# Reading an antibody interface with a BrnT family toxin

The target, a BrnT family toxin from Nostocales: MSELRFEWDERKAKSNEQKHGVSFNEAETVFYDENARLLYDPEHSLEEDRYILLGMSASLRLLLVCHLYQESQEVIRIISARKATKREHQQYQSFLS

The starting antibody Fv: VH: EVQLQESGPSLVKPSQTLSLTCSVTGDSRSSGIWSWIRKFPGNKLEYMGYIDIYGGKIYHPSLKSRISITRDTSKNQYYLQLNSVTTEDTATYYCARDILDYWGQGTSVTVSS VL: DIVLTQSPATLSVTPGDSVSLSCRASQSVESYLHWYQQKSHESPRLLIKYANKLDSGIPSRFSGSGSGTDFTLSINSVETEDFGMYFCQQWVNAIATFGGGTKLEIK

Predicted starting complex, target first:
């Protein structure tokens, strides 16, 4: 319960790092940012069990981490990760009250 | 389908703590965010705050000193506590999920001596 | 806080009329603007999400438009079940806010 478990497809992790410059190992660190918050993407908000987490990585980069999570399994499956845009930085600032 | 039901006392005295429960039942997908909203007499809606599936919380700045939102995942229940209430906290209280796409029935709370 | 101003406060119409309800934000909310209906003794019901996306199960006579600061909810040929309160709600940042509402009532 206190320790999060992560999984991913290694081929997807490699392609994500090539495309976005973000490893899934760095992406997993975002889940330990106490200020990270879930977002809902207007284009994909209805997809089952898929979430986006906006937060700071251990490398001090603000990232968006697309993932699947079901509490019954207690495992987070990382699907993609990228650097935040300027607007998403503003959004994150609003979480720091 | 999913069902959200608020419960708690309908009458609370000034200076006491208001405690409400949102019970979630039915066949549903996991939701990421659970919010509390209240509607004052006169139809004014106020967003109070949320707890997410990872335990992250956001509270309205005007309530931050006296609000607490928590959850019990084993019971699929979400809780609102509001300390030091006054008559101005008289409202109908709702819980809602995600982008507020589904709301509970609401529970009416009166704060009075 | 981002203030949402709804107008008119009350709109009196006959069934069959077409109407538009306005919501103006004090600063840009981009497309993070949602519309709700609340009938007497009921909970709010989501109608339009993200400014212009009809929620599942909502009749096609409802539509939404706008972005940034000016938004419109349109009801084509109002039906008797449409009377009630309408609220806009923004959630562009951490804290959501609601407009003051428009009451749609029978003339």
């Amino acid at each position: 319960m206190s320790e999060l478990r992560f999984e991913w497809d290694e081929r997807k992790a490699k392609s994500n790092e090539q495309k976005h410059g973000v490893s899934f190992n760095e992406a997993e660190t975002v889940f330990y940012d106490e200020n990270a918050r879930l977002l809902y993407d207007p284009e994909h908000s209805l997809e089952e069990d898929r979430y986006i987490l906006l937060g700071m990585s251990a490398s001090l980069r603000l990232l968006l981490v697309c993932h699947l999570y079901q509490e019954s399994q207690e495992v987070i499956r990382i699907i993609s990760a990228r650097k935040a845009t300027k607007r998403e930085h503003q959004q994150y600032q609003s979480f720091l009250s | 389908e999913v069902q959200l039901q608020e419960s708690g006392p309908s009458l609370v005295k000034p200076s006491q703590t208001l405690s409400l429960t949102c019970s979630v039942t039915g066949d549903s997908r996991s939701s990421g965010i659970w919010s509390w909203i209240r509607k004052f007499p006169g139809n004014k809606l106020e967003y109070m705050g949320y707890i997410d599936i990872y335990g992250g919380k956001i509270y309205h700045p005007s309530l931050k000193s006296r609000i607490s939102i928590t959850r019990d995942t084993s019971k699929n229940q979400y809780y609102l506590q509001l300390n030091s209430v006054t008559t101005e906290d008289t409202a109908t209280y709702y819980c809602a999920r995600d982008i507020l796409d589904y709301w509970g029935q609401g529970t009416s709370v009166t704060v009075s001596s | 806080d981002i203030v949402l101003t709804q107008s008119p406060a009350t709109l009196s119409v006959t069934p069959g009329d077409s109407v538009s309800l306005s919501c103006r934000a004090s600063q840009s909310v981009e497309s993070y603007l949602h519309w709700y209906q609340q009938k007497s003794h009921e909970s709010p019901r989501l109608l339009i999400k993200y400014a212009n996306k009809l929620d599942s199960g909502i009749p096609s006579r409802f539509s939404g438009s706008g972005s940034g600061t000016d938004f419109t909810l349109s009801i084509n040929s109002v039906e008797t079940e449409d009377f009630g309160m309408y609220f806009c709600q923004q959630w562009v940042n951490a804290i959501a806010t609601f407009g003051g509402g428009t009451k749609l009532e029978i003339k």

The site spans target strands carrying Arg37, Leu38, His67 and Tyr69, a loop carrying Tyr40 and Pro42, and a helical stretch from Arg87 to Phe95. At the start, the heavy chain covers the strands and Tyr40, while the light chain meets Pro42 and the helical stretch. Residues are numbered sequentially along each chain, not by an antibody scheme.

All structures and binding outcomes here come from prediction, and none is measured. Each trial makes one replacement in the best design so far, called the reference.

## The light chain loops

Trial 1 changes light Ala94 to Tyr. With the starting design as the baseline, this sharply lowers predicted affinity. In CDR-L3, the alanine lies against target Ser94 and Phe95 and makes a backbone hydrogen bond to that serine. The tyrosine variant has no reliably modelled pose, so its contacts are uncertain. A large ring probably cannot fit where a methyl group sits.

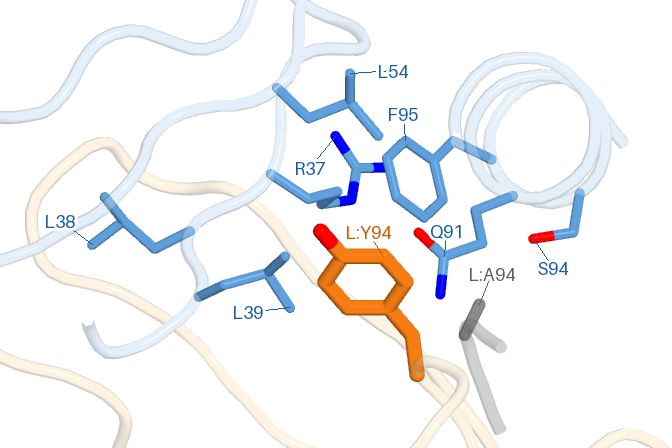
Light Ala94 to Tyr is shown with the old side chain gray, the new one orange, and target residues, including Gln91, Ser94 and Phe95, blue. Here and below, any dashes link polar atoms that lie close in one sampled model; the text follows the consensus of the predictions, so the two can differ.

In trial 2, light Tyr50 to Phe likely makes a tighter binder than the reference. The CDR-L2 tyrosine touches only target Pro42, whereas phenylalanine lies against Tyr40, Asp41, Pro42 and Ser45. Elsewhere, heavy Asp52 loses contact with target Leu38. Removing the hydroxyl, which is costly to bury without a partner, may let the ring settle further into the target loop. This design becomes the reference.

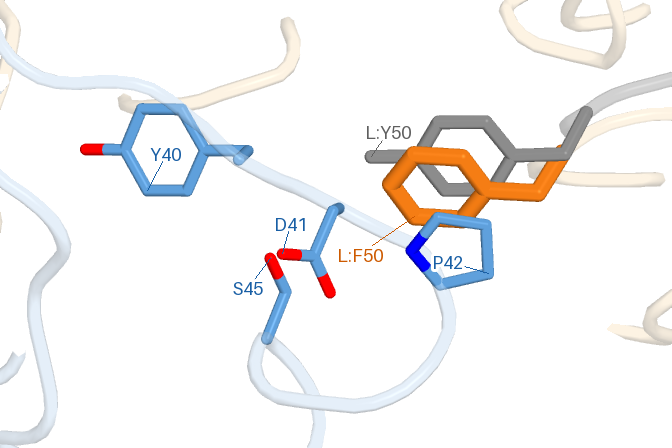
Light Tyr50 to Phe is shown with target Tyr40, Asp41, Pro42 and Ser45.

For trial 3, light Ala94 to Ile, the predicted binding outlook is strongly negative. Isoleucine keeps contact with target Phe95 but loses both the packing and the backbone hydrogen bond at target Ser94. Some contacts appear elsewhere, including light Tyr32 against target Pro42. However, light Phe50 leaves target Tyr40 and Asp41, and the salt bridge from heavy Arg71 to target Glu71 breaks. The branched side chain seems to push CDR-L3 off the helix and shift the wider interface.

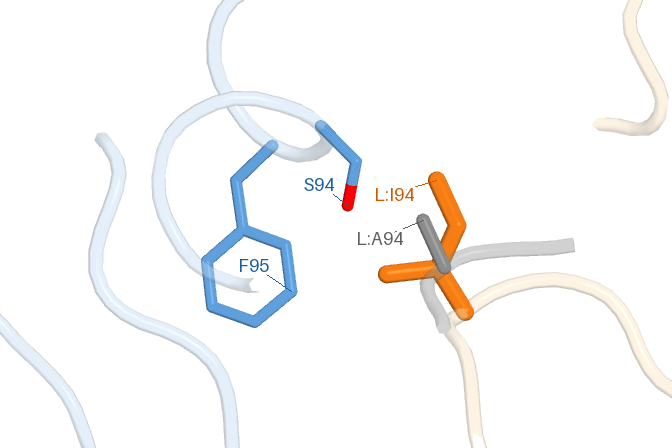
Light Ala94 to Ile is shown with target Ser94 and Phe95.

Trial 4 changes light Glu30 to Val, which raises predicted affinity over the reference. The CDR-L1 glutamate forms a salt bridge with target Arg87, while valine only grazes that residue. The contacts do not explain the gain, although an exposed salt bridge often contributes little, because both charges are already well served by water. Light Val30 is carried forward with light Phe50 in the new reference.

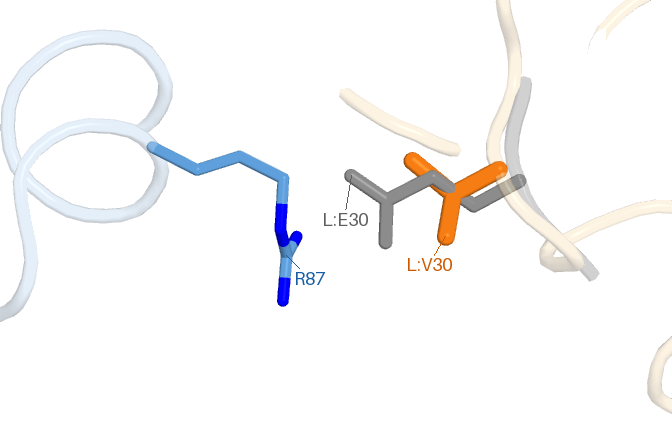
Light Glu30 to Val is shown with target Arg87.

## The heavy chain loops

In trial 5, heavy Arg29 to Leu likely makes a much looser binder than the reference. The CDR-H1 arginine rests against target Glu48, and with leucine the antibody cannot be placed with confidence. Leucine is shorter and uncharged, so the loss may reflect a need for reach or positive charge beside this acidic loop.

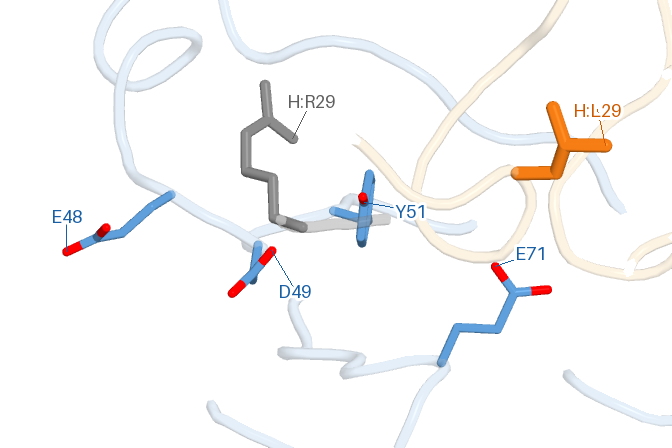
Heavy Arg29 to Leu is laid onto the reference pose, with target Glu48, Asp49, Tyr51 and Glu71.

For trial 6, heavy Gly56 to Met, the binding outlook is likely neutral. This CDR-H2 glycine hardly reaches target Arg37. Methionine contacts both Glu34 and Arg37 of the target, and heavy Ile58 also gains contact with Arg37. The added packing may only repay the cost of ordering a flexible side chain. The reference keeps its glycine.

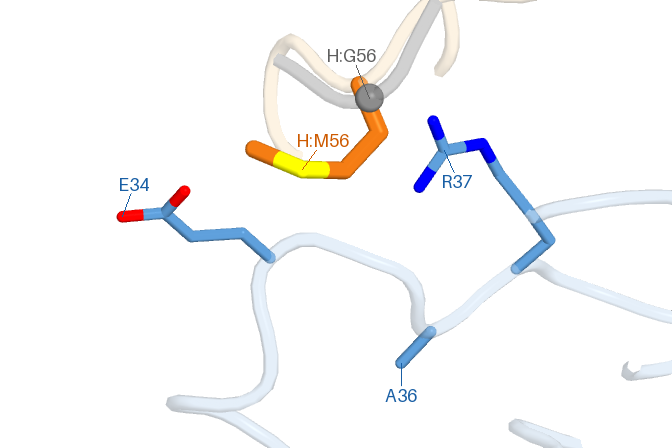
Heavy Gly56 to Met is shown with target Glu34, Ala36 and Arg37.

Trial 7 changes heavy Asp98 to Gly and lowers predicted affinity relative to the reference. The CDR-H3 aspartate lies against target Tyr40 and hydrogen bonds to it, but glycine holds no lasting contact with the target. Heavy Ile33 also loses its packing and backbone hydrogen bond to Tyr40, and heavy Arg29 leaves target Glu48, though heavy Ile53 picks up target Leu38. The aspartate probably helps position Tyr40 for its other partners.

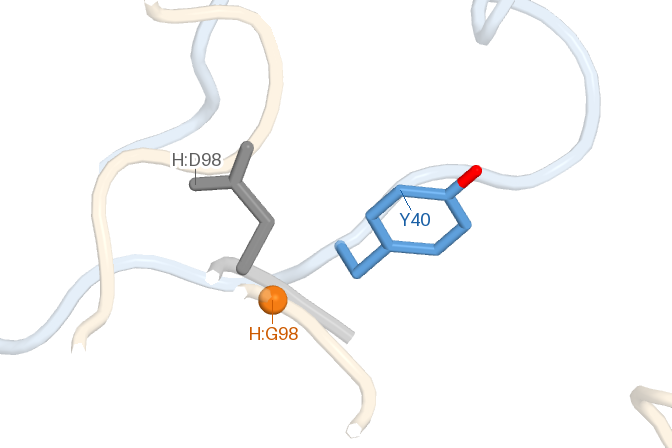
Heavy Asp98 to Gly is shown with target Tyr40.

In trial 8, heavy Lys57 to Glu likely leaves the binder neither tighter nor looser than the reference. Either residue at this CDR-H2 position makes a backbone hydrogen bond to target Arg37. A negative charge near arginine might look attractive, but no salt bridge appears. The interaction runs through the main chain, which plausibly explains why reversing the charge matters so little. Lysine stays.

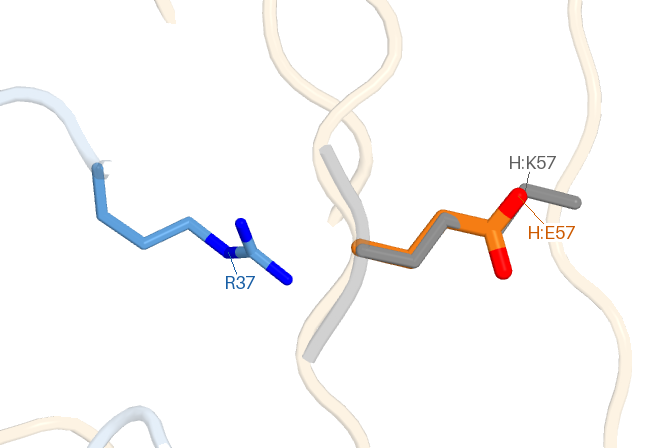
Heavy Lys57 to Glu is shown with target Arg37.

## The target stretch from Arg37 to Ser45

For trial 9, light Phe50 to His, the computed binding outlook is strongly negative. Histidine retains target Pro42 but gives up Tyr40, Asp41 and Ser45. Heavy Ile53 gains target Leu38, yet the heavy chain loses its contact with Glu48, a backbone hydrogen bond to Tyr40 and its salt bridge with Glu71. Both histidine and tyrosine are more polar than phenylalanine, which suggests that this loop prefers a nonpolar ring.

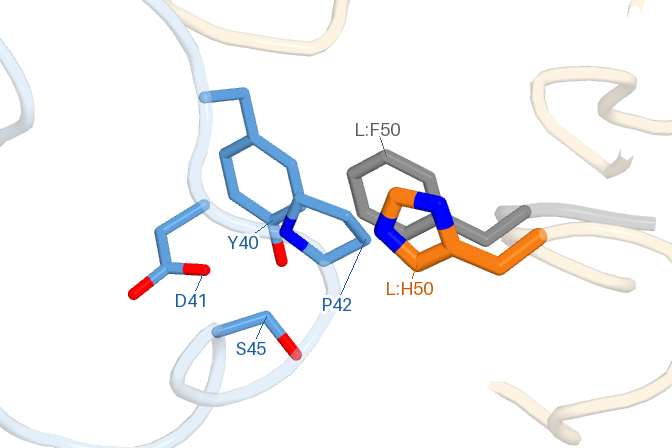
Light Phe50 to His is shown with target Tyr40, Asp41, Pro42 and Ser45.

Trial 10 changes heavy Tyr50 to Glu, and predicted affinity falls below that of the reference. The CDR-H2 tyrosine lies against target Arg37, whereas glutamate finds no stable partner despite its complementary charge. The neighbors rearrange: heavy Ser31, Ile33 and Ile53 gain target Tyr40, Leu39 and Leu38, respectively. Meanwhile, heavy Ile33 leaves Tyr40 and heavy Asp98 loses its hydrogen bond there. An aromatic face appears to support the arginine better than a carboxylate does.

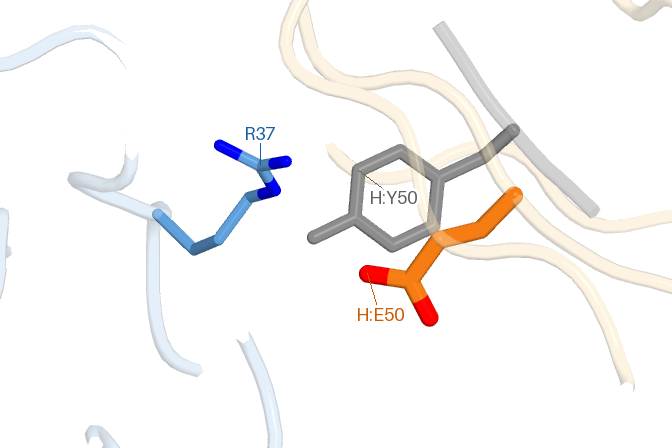
Heavy Tyr50 to Glu is shown with target Arg37.

In trial 11, heavy Ile99 to Ser is expected to give a far looser binder than the reference. The CDR-H3 isoleucine presses against target Tyr40, and the serine variant yields no dependable model of the complex. A small polar side chain probably cannot supply the hydrophobic surface on which the tyrosine ring rests.

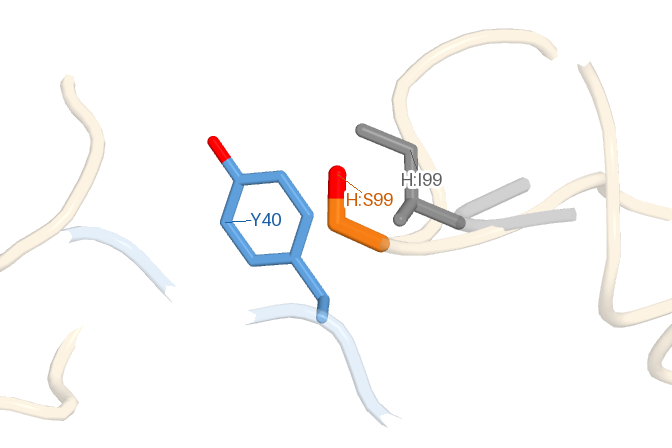
Heavy Ile99 to Ser is shown with target Tyr40.

## CDR-H2 and the light framework

For trial 12, heavy Ile53 to Leu, the predicted binding outlook is neutral. In the reference, isoleucine contacts target Tyr69. Leucine adds target Leu38 and Tyr51, and light Val30 comes into contact with target Arg87. These strands seem to accept either hydrophobic isomer, and a longer list of contacts need not mean a better design. The replacement is not kept.

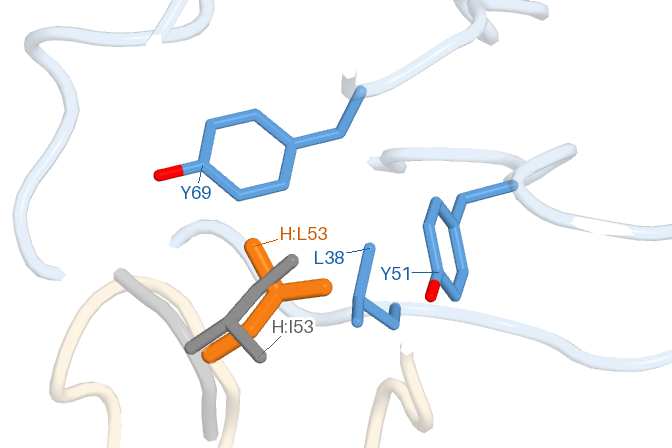
Heavy Ile53 to Leu is shown with target Leu38, Tyr51 and Tyr69.

Trial 13 changes heavy Gly56 to Asp, greatly lowering modelled affinity against the reference. Aspartate contacts target Arg37, which glycine only brushes, and heavy Ile58 and light Val30 gain target Arg37 and Arg87, respectively. However, heavy Arg29 leaves target Glu48, heavy Tyr54 loses its packing with target His67, and heavy Arg71 loses its salt bridge. Since methionine is tolerated here, simply adding a side chain is an unlikely cause. Repulsion from nearby target Glu34 is one possibility.

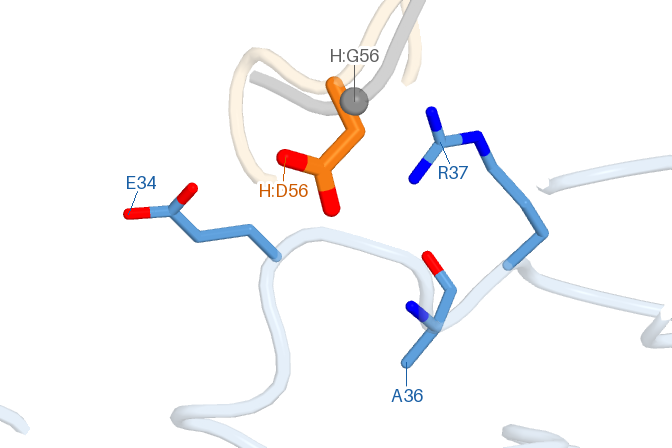
Heavy Gly56 to Asp is shown with target Glu34, Ala36 and Arg37.

In trial 14, light Lys49 to Trp likely makes the binder much looser than the reference. This framework lysine has only a glancing contact with target Leu46, and no trustworthy pose emerges with tryptophan. So slight a contact does not explain the loss. The bulky indole may crowd the target loop or disturb the adjacent light Phe50.

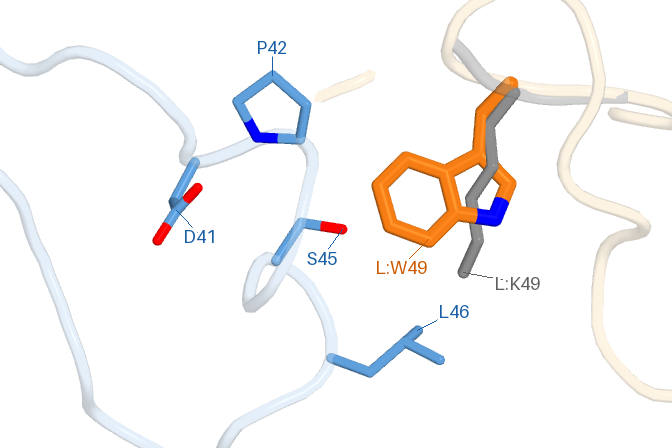
Light Lys49 to Trp is laid onto the reference pose, with target Asp41, Pro42, Ser45 and Leu46.

For trial 15, heavy Tyr54 to Gly, the expected binding outlook is strongly negative. The CDR-H2 tyrosine nestles among target Phe31, Leu38, His67, Tyr69 and Ile76, and hydrogen bonds to His67. With glycine, the placement of the antibody becomes uncertain. The tyrosine probably acts as an anchor, filling a largely hydrophobic patch while satisfying a polar partner.

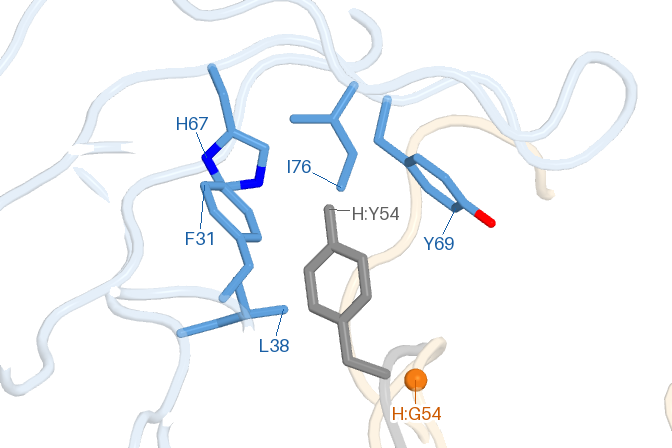
Heavy Tyr54 to Gly is laid onto the reference pose, with target Phe31, Leu38, His67, Tyr69 and Ile76.

## The whole interface

The best design comes from trial 4 and combines light Tyr50 to Phe with light Glu30 to Val. It is predicted to bind far better than the starting design.

Its sequence: VH: EVQLQESGPSLVKPSQTLSLTCSVTGDSRSSGIWSWIRKFPGNKLEYMGYIDIYGGKIYHPSLKSRISITRDTSKNQYYLQLNSVTTEDTATYYCARDILDYWGQGTSVTVSS VL: DIVLTQSPATLSVTPGDSVSLSCRASQSVVSYLHWYQQKSHESPRLLIKFANKLDSGIPSRFSGSGSGTDFTLSINSVETEDFGMYFCQQWVNAIATFGGGTKLEIK

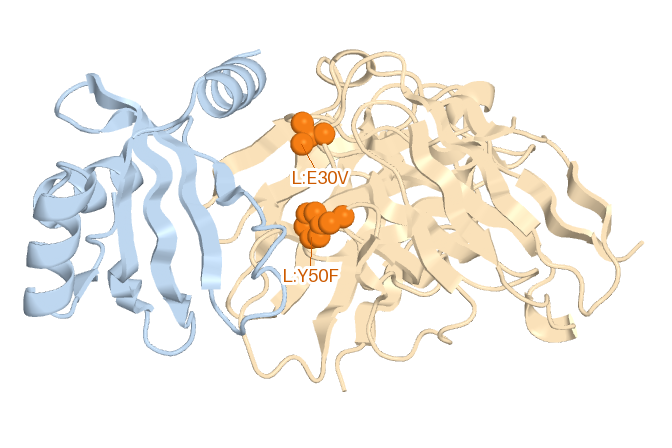
The final complex is shown with the target pale blue, the binder pale orange, and side chains that differ from the start as orange spheres.

The predictions favor an aromatic anchor at heavy Tyr54 and an aromatic face at heavy Tyr50 against target Arg37. Around target Tyr40 and Pro42, they favor a hydrogen bond partner at heavy Asp98, hydrophobic bulk at heavy Ile99 and a nonpolar ring at light Phe50. They also prefer a small residue at light Ala94 against the helix, the long, positive heavy Arg29 near target Glu48, and valine over glutamate at light position 30.

There is some freedom in CDR-H2, where heavy positions 53, 56 and 57 accept leucine, methionine and glutamate, respectively, with no predicted gain. The predictions argue against added bulk at light positions 49 and 94, a polar ring at light position 50, acidic residues at heavy positions 50 and 56, and trimming heavy Tyr54, Asp98 or Ile99.